The starting design was an antibody Fv modelled against a bacterial UPF0033 domain-containing protein. Its heavy-chain loops gathered around a largely hydrophobic target helix and the loop leading into it, while the light chain touched one edge.

Target: MKINIVVDARGFFCPIPVIKTAEAIKNLDSGGIVEVISDDPAIEHDMPAWCKSKGHEIKSMTKEGKVYRYFVQKK

Starting design: VH: QVQLVQSGAEVVKPGASVKVSCKASGYNTKYSSMHWVRQAPGQGLEWIGSIIFGIEEINYAQKFQGRATLTVDTSISTAYMELSRLRSDDTAVYYCTRIVYIGTWALDVWGKGTTVTVSS VL: DIVMTQTPLSLSVTPGQPASISCKSSQSLLNSNGNTYLSWYLQKPGQSPQSLIYKVSNRDSGVPDRFSGSGSGTDFTLKISRVEAEDVGVYYCGQNTQYPYTFGSGTKVEIK

Predicted starting complex, target first:
Amino acid sequence: MKINIVVDARGFFCPIPVIKTAEAIKNLDSGGIVEVISDDPAIEHDMPAWCKSKGHEIKSMTKEGKVYRYFVQKK
Amino acid sequence: QVQLVQSGAEVVKPGASVKVSCKASGYNTKYSSMHWVRQAPGQGLEWIGSIIFGIEEINYAQKFQGRATLTVDTSISTAYMELSRLRSDDTAVYYCTRIVYIGTWALDVWGKGTTVTVSS
Amino acid sequence: DIVMTQTPLSLSVTPGQPASISCKSSQSLLNSNGNTYLSWYLQKPGQSPQSLIYKVSNRDSGVPDRFSGSGSGTDFTLKISRVEAEDVGVYYCGQNTQYPYTFGSGTKVEIK
């Protein structure tokens, strides 16, 4: 999987990680992928909800300890 | 200075719609949301819904789902609330108020309110 | 929905005397991130609401130190150590821990 942009949002509470993702994804072509890094457990609800509302796809998500990684593809 | 400037008073008939504007100035709206709260004459505060500027995520109180529409125009830092199928019990002052997520995380600045009167 | 219950509904206070307002929520306002999103607002006659206290006990900018907030979980208190004429109005508690955001019914504070 080729990552176009990395958004490191650790240390921020939602909705800030999602806002930062939205900023990054504006500049991508369709199909571009953002890796989003967060340590706020609220992202488990907020990232999927936002992606569904915008039509973006979560290609994968991993959790290692308290750190979440979302791989979001721009529709 | 941080300001929320609302559009002027409206008198409308039952069944009509109204659209109230709220222009934000004096701060970066990107990491913020706009909230709409109404107050009927002599009554308390009732939250209608919110919109997050940076992602345009919208939440409505269930009572207003399907009647209220929240939008933003980020190019002019302005939020809008439209309420349709108005009834006499929608007569109220409608406030916009903000939350900044890098800040207090509270409704810390309020507009002066827009009086909407629904009259036959 | 989280129900916010304020008591008393009205207070008549001699100038310079303390006032205390209680706010109880129907469920905990503690967020999983450790913050408790309970705020206090004052609506002076003819004005829009203004923020006084956020996250239970933090005074907003420009708020005099005679205002203090306390509490946790479901029970919260606003205290005014010495009520002044400019403090007249309706006080509301409000929560923004979960949607829909809800407010108490208000406490009217008057000078007698």

The structures and binding effects here were all computed, not measured, and reflect how a prediction judged each interface. Numbering is sequential along each chain, with binder residues labelled heavy or light and all others belonging to the target. Each step altered the parent sequence, meaning the best design so far.

Heavy Y31I came first, replacing a tyrosine that lay against Ile16, Ile19 and Lys20 and hydrogen-bonded to that lysine. Predicted affinity turned out far lower. The variant had no reliable placement, perhaps because a short, branched side chain could not cover the helix as the ring had.

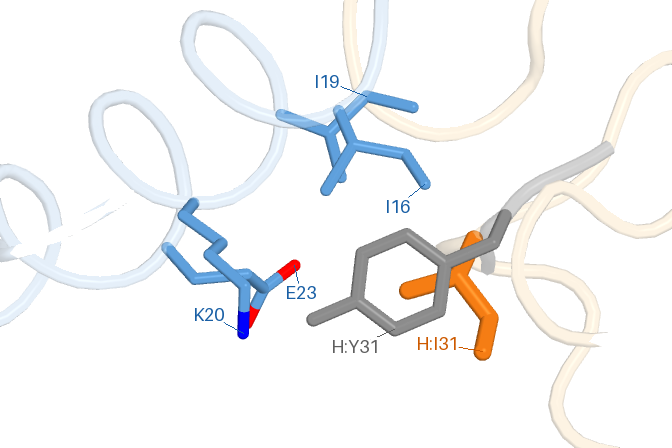
Heavy Y31I beside Ile16, Ile19 and Lys20, with the old side chain gray, the new one orange and target residues blue. Throughout, dashed lines are the polar contacts of just the one model drawn; some don't hold up in repeat predictions, and the text doesn't count them.

Heavy Y101D swapped the ring resting on Pro15 and Ile16 for a small acid. Of the two, the parent sequence was by far the better predicted binder. No convincing pose emerged, and a charge probably suited this nonpolar patch poorly.

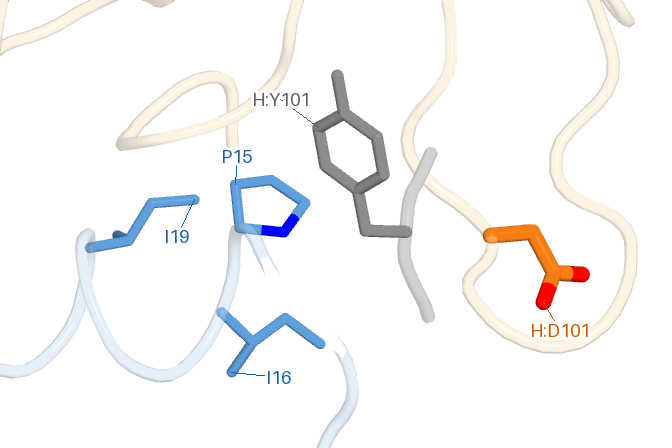
Heavy Y101D laid onto the earlier pose, near Pro15, Ile16 and Ile19.

Heavy I55D changed an isoleucine nestled against Val18, Ile19 and Trp50. The variant was modelled as a much weaker binder. Its position was uncertain, but burying aspartate among those hydrophobic groups would likely cost it favorable interactions with water.

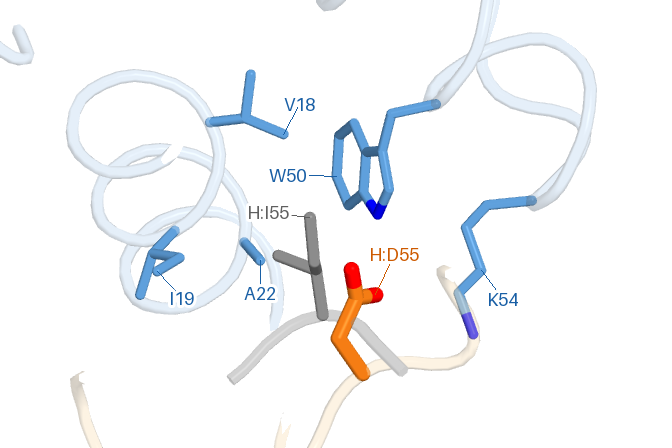
Heavy I55D laid onto the earlier pose, near Val18, Ile19 and Trp50.

The next step paired heavy Y101W, at the contact with Pro15 and Ile16, with light N33D, whose asparagine touched Phe13. Relative to the parent sequence, the pair was expected to bind far worse. There was no dependable pose, and the bulkier ring, the new charge or both could have been responsible.

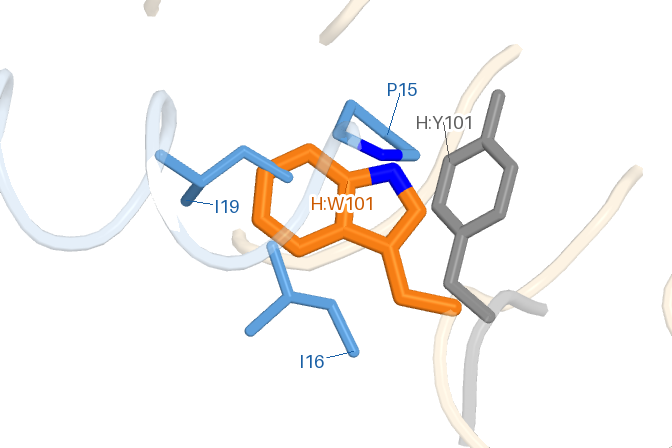
Heavy Y101W laid onto the earlier pose, beside Pro15, Ile16 and Ile19.

Heavy E56P replaced a glutamate that only grazed Lys54. The change loosened predicted binding and left the docking unresolved. Proline may have constrained the loop awkwardly, or a weak attraction to the lysine may have been lost.

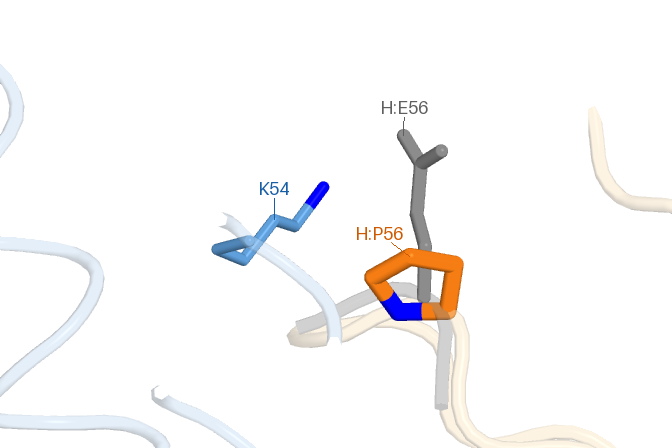
Heavy E56P near Lys54.

Heavy Y31L revisited the tyrosine spanning Ile16, Ile19 and Lys20. Computed affinity came out lower, though less drastically than with isoleucine. The new contacts could not be trusted, but the result suggested that hydrophobicity alone was not enough here.

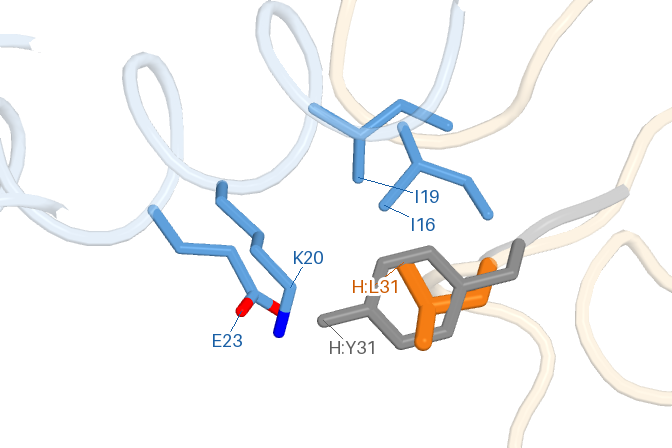
Heavy Y31L beside Ile16, Ile19 and Lys20.

Still working from the starting design, heavy I102L reshaped a side chain touching Ile16. The better predicted binder was the variant, which became the parent sequence. Leucine kept Ile16 and also reached Phe12, probably because branching farther from the backbone put its bulk within range of both.

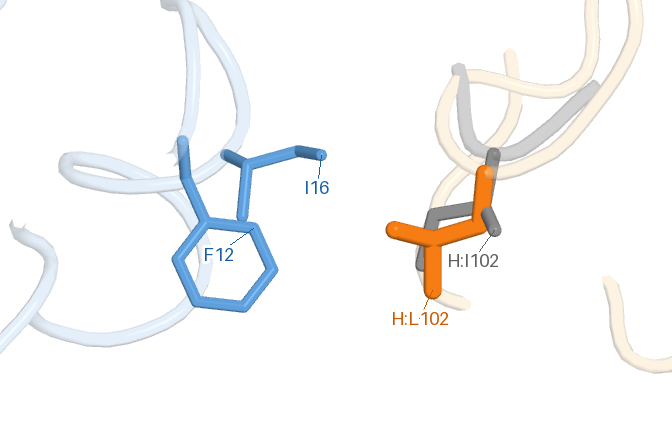
Heavy I102L with Phe12 and Ile16.

Heavy V100D put a charge where valine had made no consistent target contact. The variant was modelled as about equally effective and was not kept. Aspartate found no steady partner either, while heavy Tyr31 lost its hydrogen bond and heavy Leu102 lost Phe12 and Ile16. Those losses did not explain the even result.

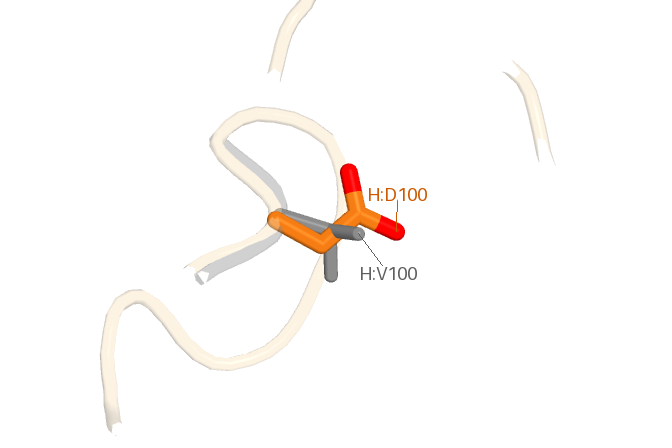
Heavy V100D, with no target residue close enough to draw.

Heavy T29I altered another residue without a stable hold on the target. It was expected to bind about as well as the parent sequence, and threonine stayed. Isoleucine likewise made no lasting contact.

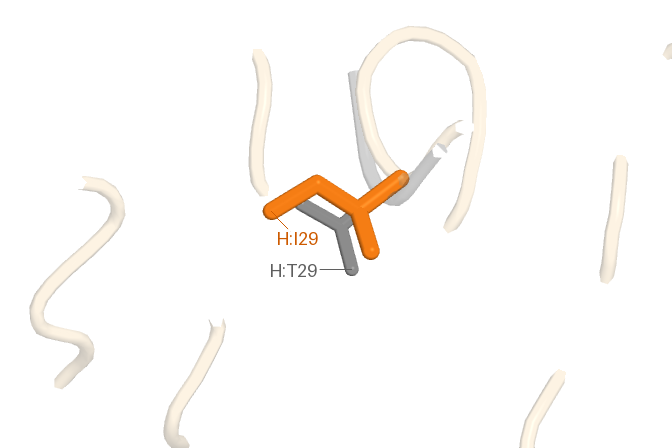
Heavy T29I, with no target residue in drawing range.

Heavy G54A and light N33S came together. The glycine had brushed Ile19 and Ala22, and the asparagine had leaned on Phe13. The pair tightened predicted binding, and both were carried forward. Heavy Ala54 settled against Ile19, light Ser33 kept Phe13 while hydrogen-bonding to Asp40, and light Asn35 also met Phe13. These gains apparently outweighed heavy Ile55 losing Val18 and Trp50, though neither change could be credited alone.

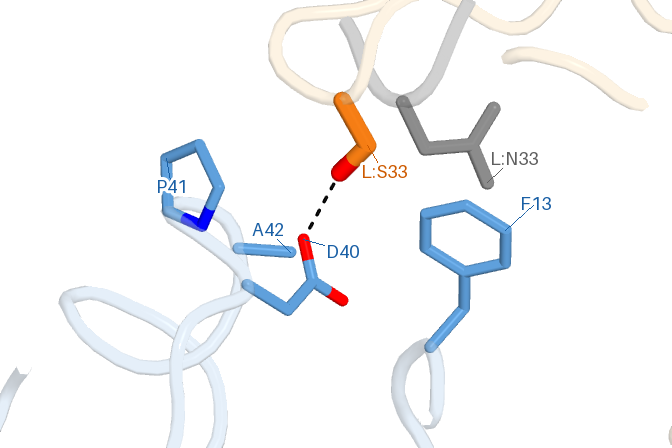
Light N33S with Phe13, Asp40, Pro41 and Ala42.

Heavy T29I was then tried in this new parent sequence, where the threonine still lacked a steady target contact. Predicted affinity turned out far lower. Isoleucine did not engage the target either, so the contacts offered no explanation. A change tolerated in one background had failed to transfer to the next.

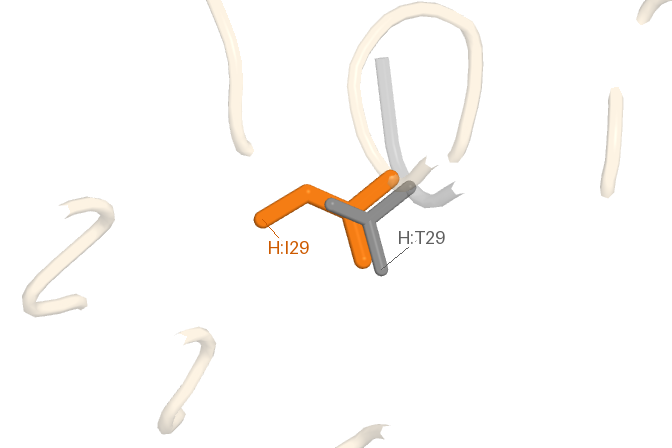
Heavy T29I again, with no target residue near enough to show.

Heavy Y31N and heavy Y101L removed the rings that between them covered Pro15, Ile16, Ile19 and Lys20. The parent sequence was much the better predicted binder. The variant found no reliable pose, consistent with earlier losses at both positions, although their shares could not be separated.

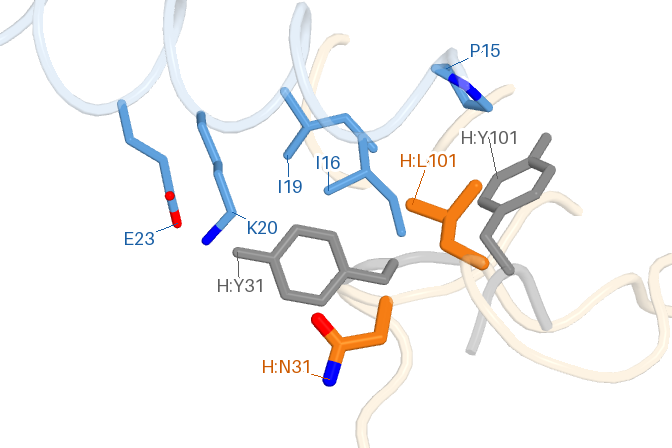
Heavy Y31N and Y101L laid onto the earlier pose, near Pro15, Ile16, Ile19 and Lys20.

Heavy A54R exchanged the methyl group against Ile19 for a long, positive side chain. This made a weaker binder in the prediction. Arginine formed a salt bridge with Glu23, but heavy Lys30 lost its own bridge to that residue. The design seemed to have traded one ion pair for another while giving up alanine's hydrophobic contact.

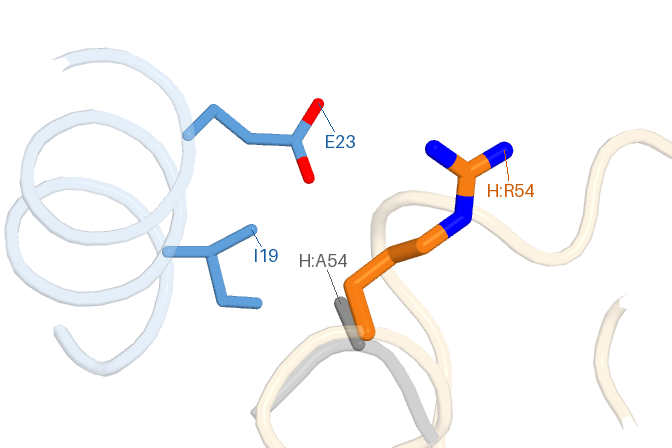
Heavy A54R with Ile19 and Glu23.

Heavy W105Y changed a tryptophan that by now lay against Cys14 and Pro15. The variant was expected to bind better and became the parent sequence. Tyrosine hydrogen-bonded to the backbone of Phe13 and Cys14, suggesting that a well-placed hydroxyl served this loop better than a broader ring.

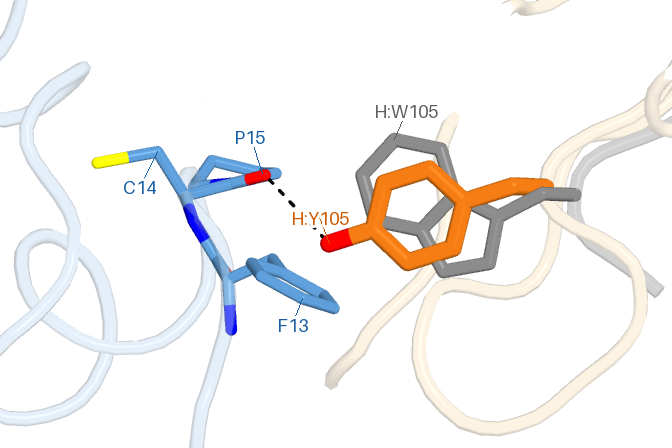
Heavy W105Y with Phe13, Cys14 and Pro15.

Heavy Y31F removed the hydroxyl from the tyrosine that covered Ile16, Ile19 and Lys20 and hydrogen-bonded to the lysine. The change roughly preserved predicted binding and was not adopted. Phenylalanine covered the same residues without the bond. Set beside isoleucine and leucine, this implied that the flat ring was what mattered.

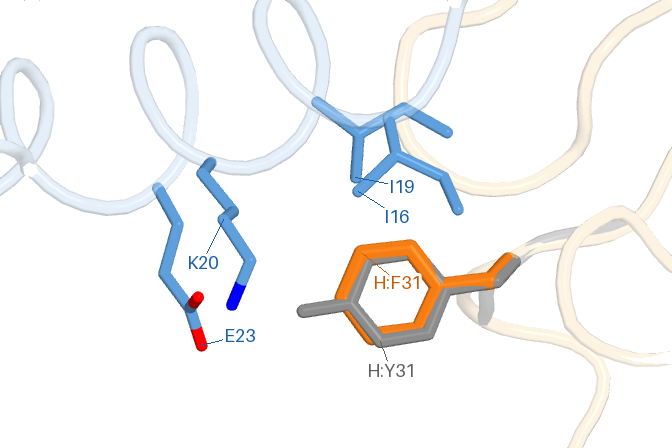
Heavy Y31F beside Ile16, Ile19 and Lys20.

The best design overall carried heavy G54A, I102L and W105Y with light N33S. It was predicted to bind far better than the start, through a confidently modelled interface.

Final design: VH: QVQLVQSGAEVVKPGASVKVSCKASGYNTKYSSMHWVRQAPGQGLEWIGSIIFAIEEINYAQKFQGRATLTVDTSISTAYMELSRLRSDDTAVYYCTRIVYLGTYALDVWGKGTTVTVSS VL: DIVMTQTPLSLSVTPGQPASISCKSSQSLLNSSGNTYLSWYLQKPGQSPQSLIYKVSNRDSGVPDRFSGSGSGTDFTLKISRVEAEDVGVYYCGQNTQYPYTFGSGTKVEIK

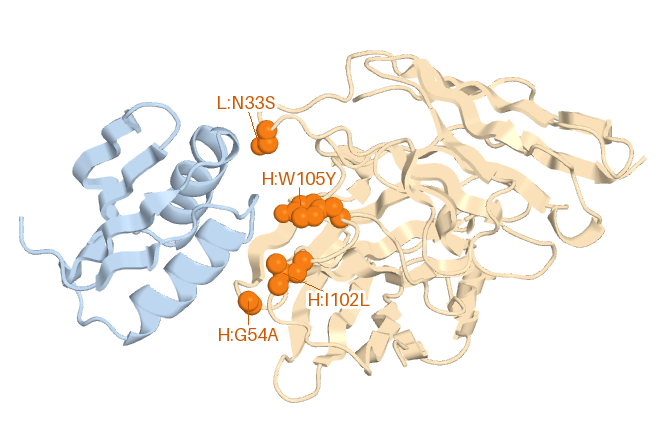
The final complex, with the target pale blue, the binder pale orange and changed side chains as orange spheres.

Against this target, the predictions favored nonpolar cover for Pro15, Ile16 and Ile19: an aromatic ring at heavy 31, tyrosine at heavy 101 and isoleucine at heavy 55, alongside the untested heavy Ile52. Leucine at heavy 102 extended that cover to Phe12. Around this core sat polar partners, with heavy Tyr105 bonding to the target loop's backbone and heavy Lys30 pairing with Glu23. Small side chains were favored as a pair at heavy 54 and light 33, alanine against Ile19 and serine reaching Asp40.

The predictions argued against acids on the hydrophobic patch, aliphatic replacements for heavy Tyr31, proline at heavy 56 and an arginine competing for Glu23. They also warned against assuming that a position without target contacts, such as heavy 29, was free to change.